# Side-chain swaps in a minibinder for a PRD domain-containing protein

The target is a PRD domain-containing protein from Micrococcales.

Target sequence: MDPTLQERLDIFRAMPAVPDEAVDLVAAELTRLDPAQTLTDDQAGSFVSHAVNALARLSAGDVSVEAPSDTVYQQVRDEDPQAEERARAFVERVQARLGRALPEAELKFITIHFAALAQHTRKEHP

Starting binder, 64 residues: MKELENMTASELIDLLFDLAKEIYEIVKEIAKKYGLSRLERYAIADEISDSMFEKILRNVKPSR

Predicted starting complex, target first:
């Protein structure tokens, strides 16, 4: 794993408000998305931060997050339906491990983050 | 650069992703200058960049 990306995970694990299980679930998701371990912090750092925080909020019982713009979300679904499929699968894994369902608003943000990750991973022109 | 209201969703996501990365790094540098611990620097940088990303996405209406 990229050392900077590993450092981000290690910092989250040291935060009192972040359960170890949240970091473990996100680290496992990175391994699933990137078996070859080629992702860098520049590519995946924002995804890691959002996902860990979303799971920490869920673990604390905070379901008050407001959804992204419906216009933005719908365009993301249309342009990258795989991102939504990945987000739903991730939400199912979270529910299986933590016993709690992520709110629909978090599913939408996670979908957007998967789409952003896919765009940055496949982008050959800065 | 296009105005936010003239961007597609894909263009907006790329812009916000790049902006969040820059904000994260700048906030860490500022926090270090003011003597915050390593854990504190990362925590505040993370909170500010992620909160900004979410807030913009909640309030923007990209064009088609």
């Amino acid at each position: 794993m990229d050392p900077t990306l590993q450092e981000r995970l290690d910092i989250f694990r040291a935060m009192p408000a972040v359960p170890d299980e949240a970091v473990d679930l996100v680290a496992a998701e990175l391994t699933r998305l990137d078996p070859a371990q080629t992702l860098t912090d520049d590519q995946a750092g924002s995804f890691v931060s959002h996902a860990v925080n979303a799971l920490a909020r869920l673990s604390a019982g905070d379901v008050s997050v407001e959804a992204p713009s419906d216009t933005v979300y719908q365009q993301v679904r249309d342009e990258d339906p795989q991102a939504e499929e990945r987000a739903r699968a991730f939400v199912e894994r979270v529910q299986a491990r933590l016993g709690r369902a992520l709110p629909e608003a978090e599913l939408k943000f996670i979908t957007i983050h998967f789409a952003a990750l896919a765009q940055h991973t496949r982008k050959e022109h800065p | 650069m296009k105005e936010l209201e003239n961007m597609t969703a894909s263009e907006l996501i790329d812009l916000l992703f790049d902006l969040a990365k820059e904000i994260y790094e700048i906030v860490k540098e500022i926090a270090k200058k003011y003597g915050l611990s390593r854990l504190e620097r990362y925590a505040i940088a993370d909170e500010i960049s992620d909160s900004m990303f979410e807030k913009i996405l909640r309030n923007v209406k990209p064009s088609r």

The binder lays two helices and a tail across a mostly helical surface. Its first helix sets I13 and F17 against the target's A116. Its second runs from the target's E7 and I11, past the polar S49, H50 and N53, to the hydrophobic F109 and I112. The tail follows the target's S69 to V72.

All structures and outcomes here come from computation, with nothing measured in an assay. Each mutant is compared with the parent, the best design so far, and swaps always refer to binder residues.

## E54L and R64K

E54, in the second helix, hydrogen-bonds to target H50, forms a salt bridge with target R57 and touches target F109. R64, in the tail, grazes target Q75.

The mutant's predicted grip loosens, and the parent stays. The complex cannot be modelled reliably, so there are no new contacts to read. Losing glutamate's polar bonds is a plausible cause, though R64K may contribute.

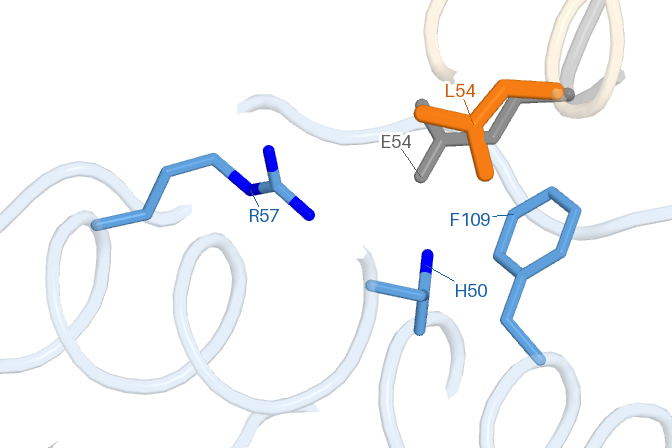
E54L beside target H50, R57 and F109, with the old side chain gray, the new one orange and target residues blue. These views use one predicted model apiece and draw its polar contacts as dashes; the text follows the consensus of the predictions, so the two can differ.

## L57F

L57, late in the second helix, rests on target F109 and I112 and bonds backbone to backbone with target S69.

Predicted engagement is about the same, so leucine stays. Phenylalanine keeps these contacts and also reaches target V72. The patch seems to accept either hydrophobic side chain without rewarding extra bulk.

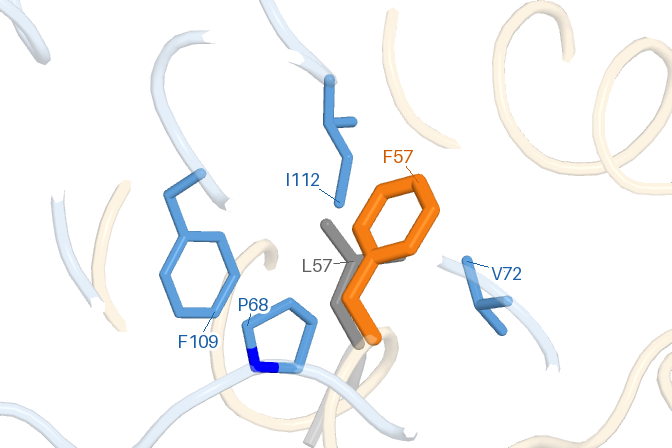
L57F with target P68, V72, F109 and I112.

## R58Q

R58, at the end of the second helix, lies against target E66 and F109.

R58Q yields a binder predicted to hold more firmly, and it becomes the parent. Glutamine keeps both contacts and adds a hydrogen bond to the backbone of target E66, while binder A9 gains contact with target V72. The shorter amide probably suits this loop's exposed backbone better than arginine does.

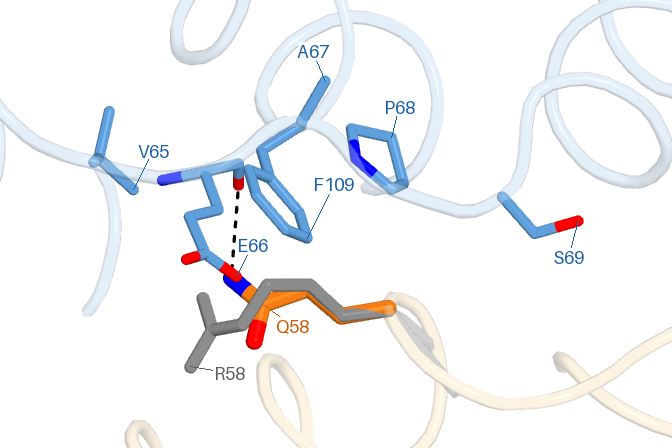
R58Q with target V65 to S69 and F109.

## A20D and R38E

A20, in the first helix, only brushes target S46. R38, early in the second, forms a salt bridge with target E7.

The modelled grip slackens, and both swaps are dropped. E38 puts a negative charge beside target E7, while D20 makes little contact. Turning attraction into repulsion is the likeliest cost, although neither swap is tested alone.

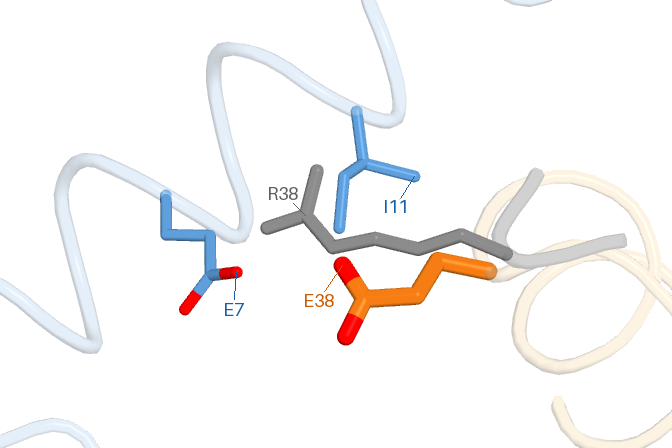
R38E with target E7 and I11.

## L39V and D46E

Both sit in the second helix. L39 touches target A14 and M15, while D46 lies against target F12 and hydrogen-bonds to target S49 and N53.

Predicted engagement wanes, leaving the parent in place. V39 no longer reaches target A14, and E46 loses both hydrogen bonds. Glutamate keeps the charge, but its extra carbon may carry the carboxylate past its partners. Either swap could be responsible.

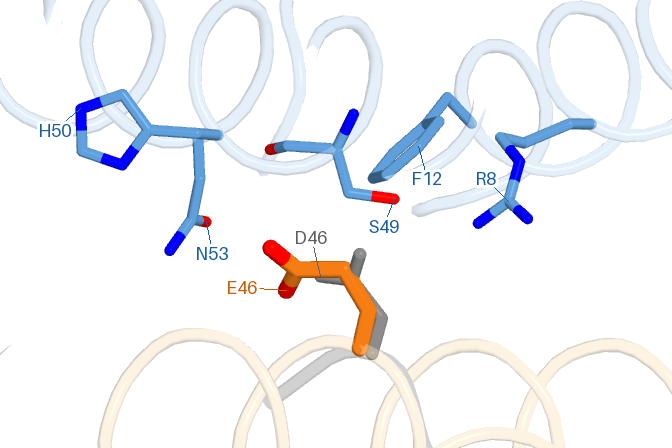
D46E with target R8, F12, S49, H50 and N53.

## A20F and P62V

A20 has only its glancing contact with target S46. P62, in the tail, sits against target T71 and V72.

Together they yield a binder expected to grip more tightly, and both enter the parent. F20 covers target G45, S46 and S49, whose small size leaves room for a ring. V62 keeps proline's contacts and adds a backbone hydrogen bond to target T71, perhaps because valine has the amide hydrogen that proline lacks. The credit cannot be divided.

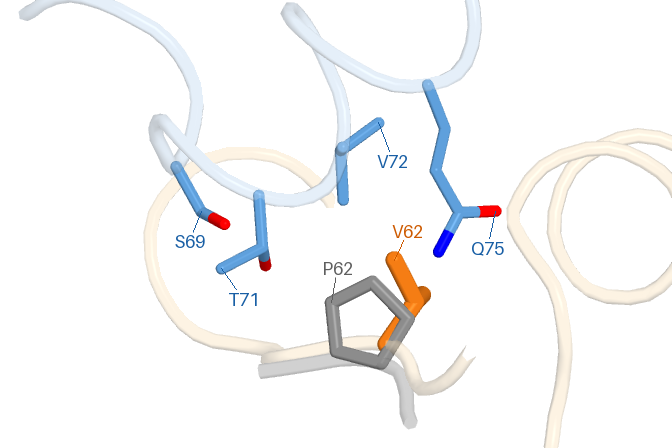
P62V with target S69, T71, V72 and Q75.

## L39K and S63K

L39 leans on target A14, and S63, in the tail, bonds through its backbone to target Q75.

The predicted hold weakens, so neither is kept. K63 retains its backbone bond, and K39 adds a bond to the backbone of target A14. Elsewhere, binder I13 and A43 lose contact with target I112 and M15 respectively. Those losses may outweigh the gain, a reminder to look beyond the swapped residue.

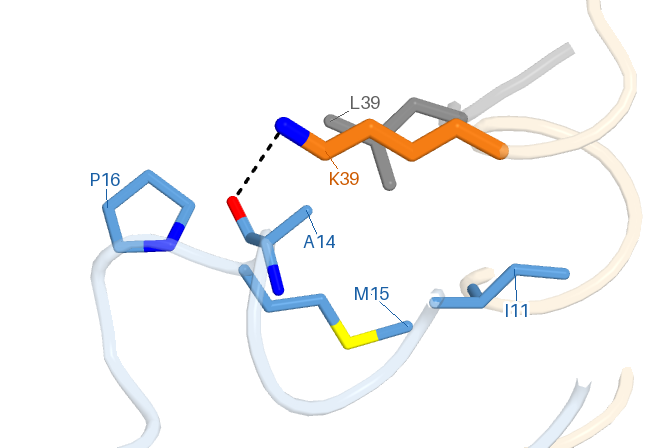
L39K with target I11, A14, M15 and P16.

## L12N

L12, in the first helix, hardly reaches target V72.

Computed engagement falls sharply, and leucine stays. N12 has no stable target contact, and binder D14 loses its bonds to target Q119 and K123. So small a contact at position 12 hardly explains the drop. Leucine may instead support the binder's own hydrophobic core, where a polar asparagine would fit poorly.

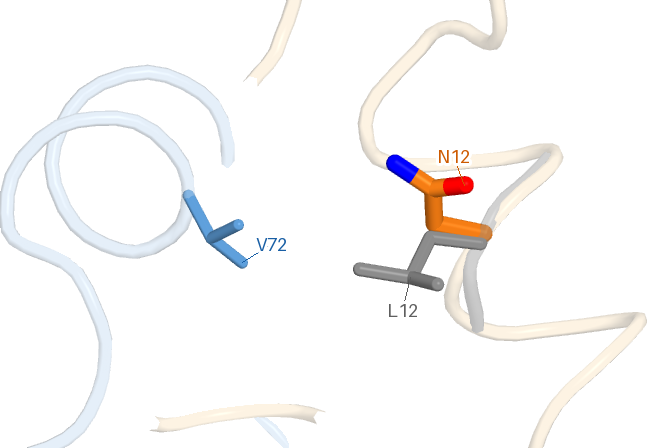
L12N with target V72.

## R38Y and E54L

R38 has its salt bridge with target E7, and in this parent's model E54 touches target F109.

The pair yields a binder with a looser predicted grip and is set aside. Y38 offers target E7 only a neutral hydrogen bond, and L54 rests on target H50 and F109. Both swaps remove charges that could complement the target, which may explain the result. E54L has now appeared in two losing pairs, though never alone.

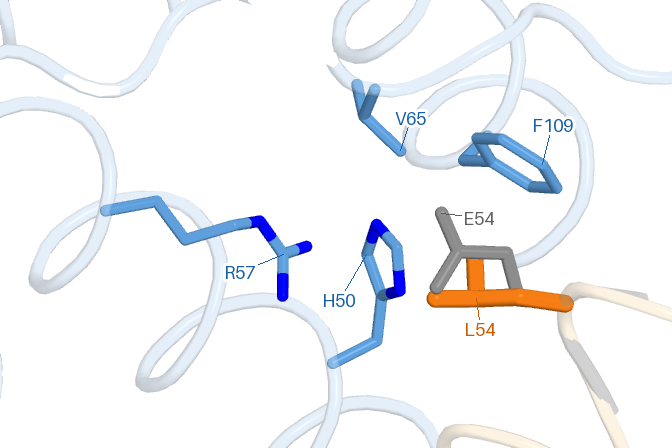
E54L with target H50, R57, V65 and F109.

## S10R and V60T

S10, in the first helix, hydrogen-bonds to target Q119. V60, in the tail, bonds through its backbone to target S69.

The modelled grip tightens, making this mutant the parent. R10 still bonds to target Q119 and also reaches target E79 for a salt bridge, while T60 keeps the backbone bond. The new charge pair is the likelier source of the gain, despite some first-helix contacts lost, but threonine may contribute.

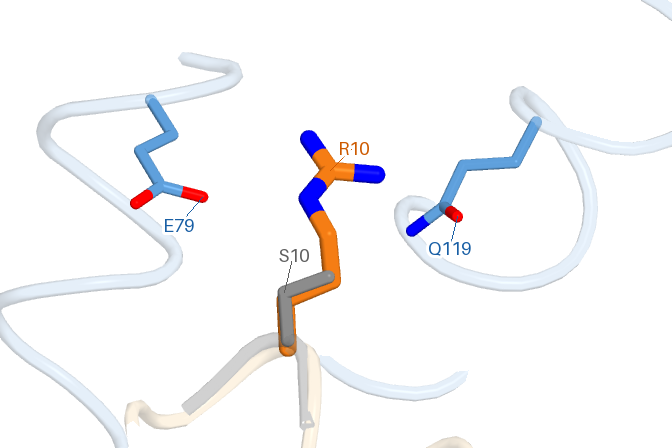
S10R with target E79 and Q119.

## D46S

D46 still sits against target F12, bonded to target S49 and N53.

Predicted engagement declines, and aspartate is retained. Serine scarcely reaches any of these partners, and binder D50 also loses its bond to target N53. Taken with D46E, this suggests that the site needs aspartate's particular reach, with serine too short and glutamate possibly too long.

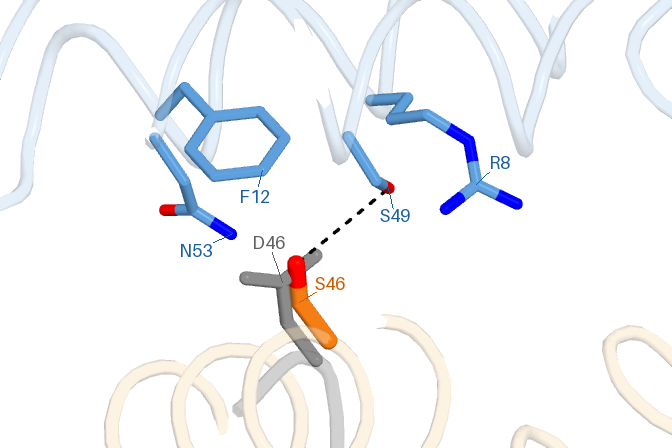
D46S with target R8, F12, S49 and N53.

## Y24K and Y42F

Y24, in the first helix, lies against target R8, and Y42, in the second, against target I11.

These swaps yield a binder expected to hold less firmly, and the parent stands. F42 touches target R8 and I11. K24 forms salt bridges with target D41 and D42 but brings its positive charge close to target R8. That repulsion and the lost ring may outweigh the bridges, though the missing hydroxyl at binder position 42 could also matter.

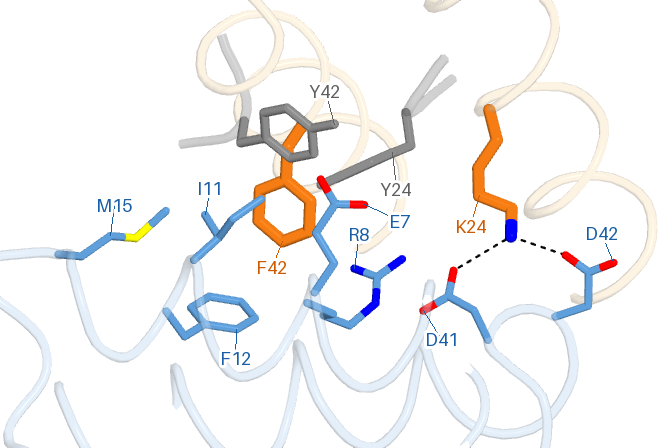
Y42F and Y24K with target E7, R8, I11, F12, M15, D41 and D42.

## F17S and Y24K

F17, midway along the first helix, covers target A116, and Y24 rests on target R8.

The computed grip eases, and both are discarded. S17 gives up the hydrophobic contact and merely skims target D42, while K24 repeats its mix of attraction and repulsion. Removing two aromatic rings probably leaves the helix less well seated.

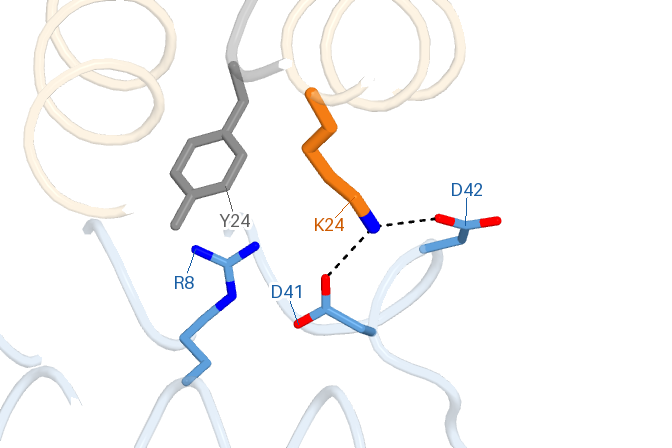
Y24K with target R8, D41 and D42.

## Y24K and K61N

The swap at Y24, beside target R8, now comes with one at K61, a tail residue that grazes target S69 and T71.

Modelled engagement drops, and the parent is unchanged. N61 gains a hydrogen bond to target T71, and K24 behaves as before. In all three Y24K mutants, binder F20 loses contact with target S49. The shared swap is therefore the likely liability, salt bridges notwithstanding.

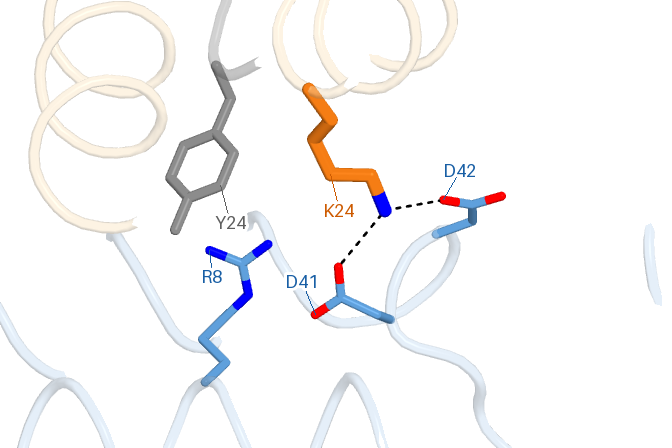
Y24K beside target R8, D41 and D42.

## F20L and F53Y

F20 spans target G45, S46 and S49. F53, in the second helix, touches target S46 and H113.

The result is a binder predicted to grip less firmly, so both phenylalanines stay. Y53 contacts target H50, F109, I112 and H113 and bonds to the backbone of target F109, but L20 only skims target S46. Losing the ring at position 20 may be the main cost, which would fit the earlier A20F mutant. A penalty for burying tyrosine's hydroxyl is also possible.

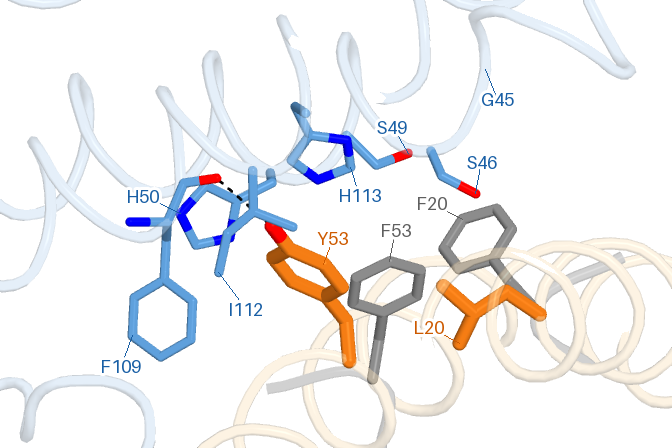
F53Y and F20L with target G45, S46, S49, H50, F109, I112 and H113.

## K21I

K21, in the first helix, lies against target D42.

The predicted grip loosens greatly, and lysine stays. No trustworthy binding arrangement emerges, so new contacts cannot explain the loss. A flexible, positive side chain presumably suits this acidic neighbour better than a branched hydrophobic one.

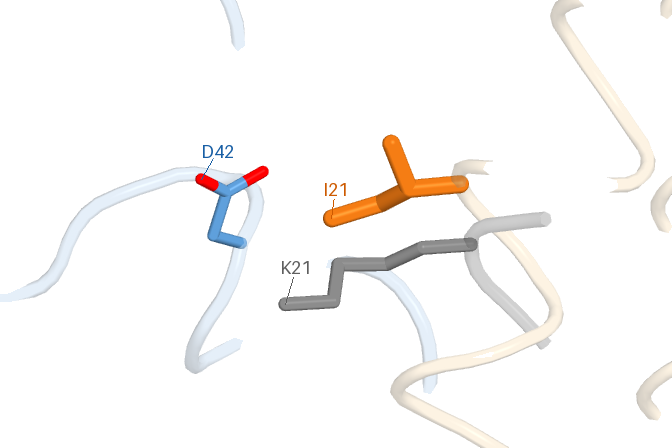
K21I, laid onto the parent's pose, with target D42.

## A9S and L39V

A9, in the first helix, nestles against target V72 and Q75, with a backbone bond to the latter. L39 touches target A14.

Predicted engagement falls steeply, and neither swap is kept. S9 adds a hydrogen bond to target Q75, but V39 retains little contact and binder V62 loses its bond to target T71. A hydroxyl may disturb this snug site, and valine again looks too short, although the contacts do not fully explain so large a drop.

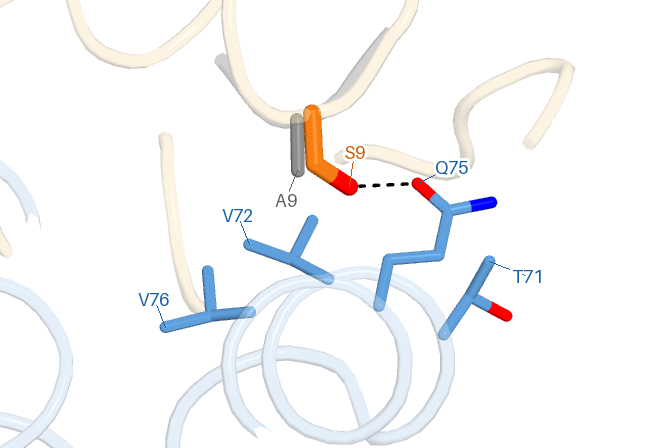
A9S with target T71, V72, Q75 and V76.

## The final design

The best design carries S10R, A20F, R58Q, V60T and P62V. It is predicted to bind far better than the start, with a confidently modelled interface.

Final sequence: MKELENMTARELIDLLFDLFKEIYEIVKEIAKKYGLSRLERYAIADEISDSMFEKILQNTKVSR

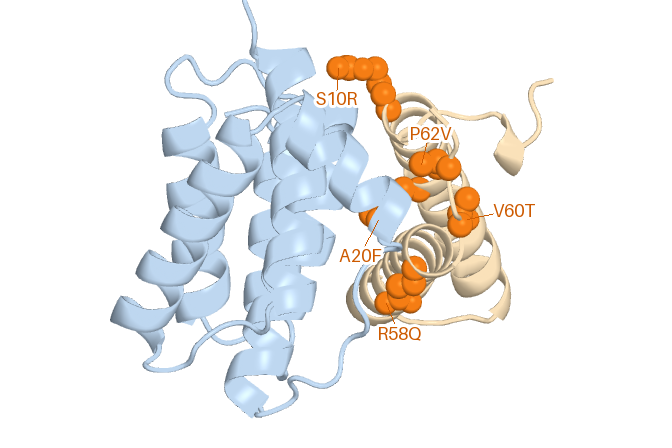
The final complex, with the target pale blue, the binder pale orange and the side chains that differ from the start as orange spheres.

## What this target wants

Along the binder's first helix, the predictions favor alanine at 9, arginine at 10 reaching target E79, and lysine at 21 beside target D42. They favor rings at 17, 20 and 24, facing target A116, the G45 to S49 patch and R8 respectively. Leucine at 12 matters despite its slight contact.

Along the second helix, they favor arginine at 38 for target E7, leucine at 39, aspartate at 46 for target S49 and N53, and glutamate at 54 for target H50 and R57. Leucine or phenylalanine at 57 covers target F109 and I112, and glutamine at 58 bonds to the backbone of target E66. The tail attaches through backbone bonds, with threonine at 60 and valine at 62.

The predictions argue against like charges near target E7 or R8, a polar residue at binder position 12, isoleucine at 21 and a change of length at 46. Preferences drawn from paired swaps are less certain than those from single ones. Throughout, a new hydrogen bond or salt bridge is no guarantee of better predicted binding when existing contacts are lost.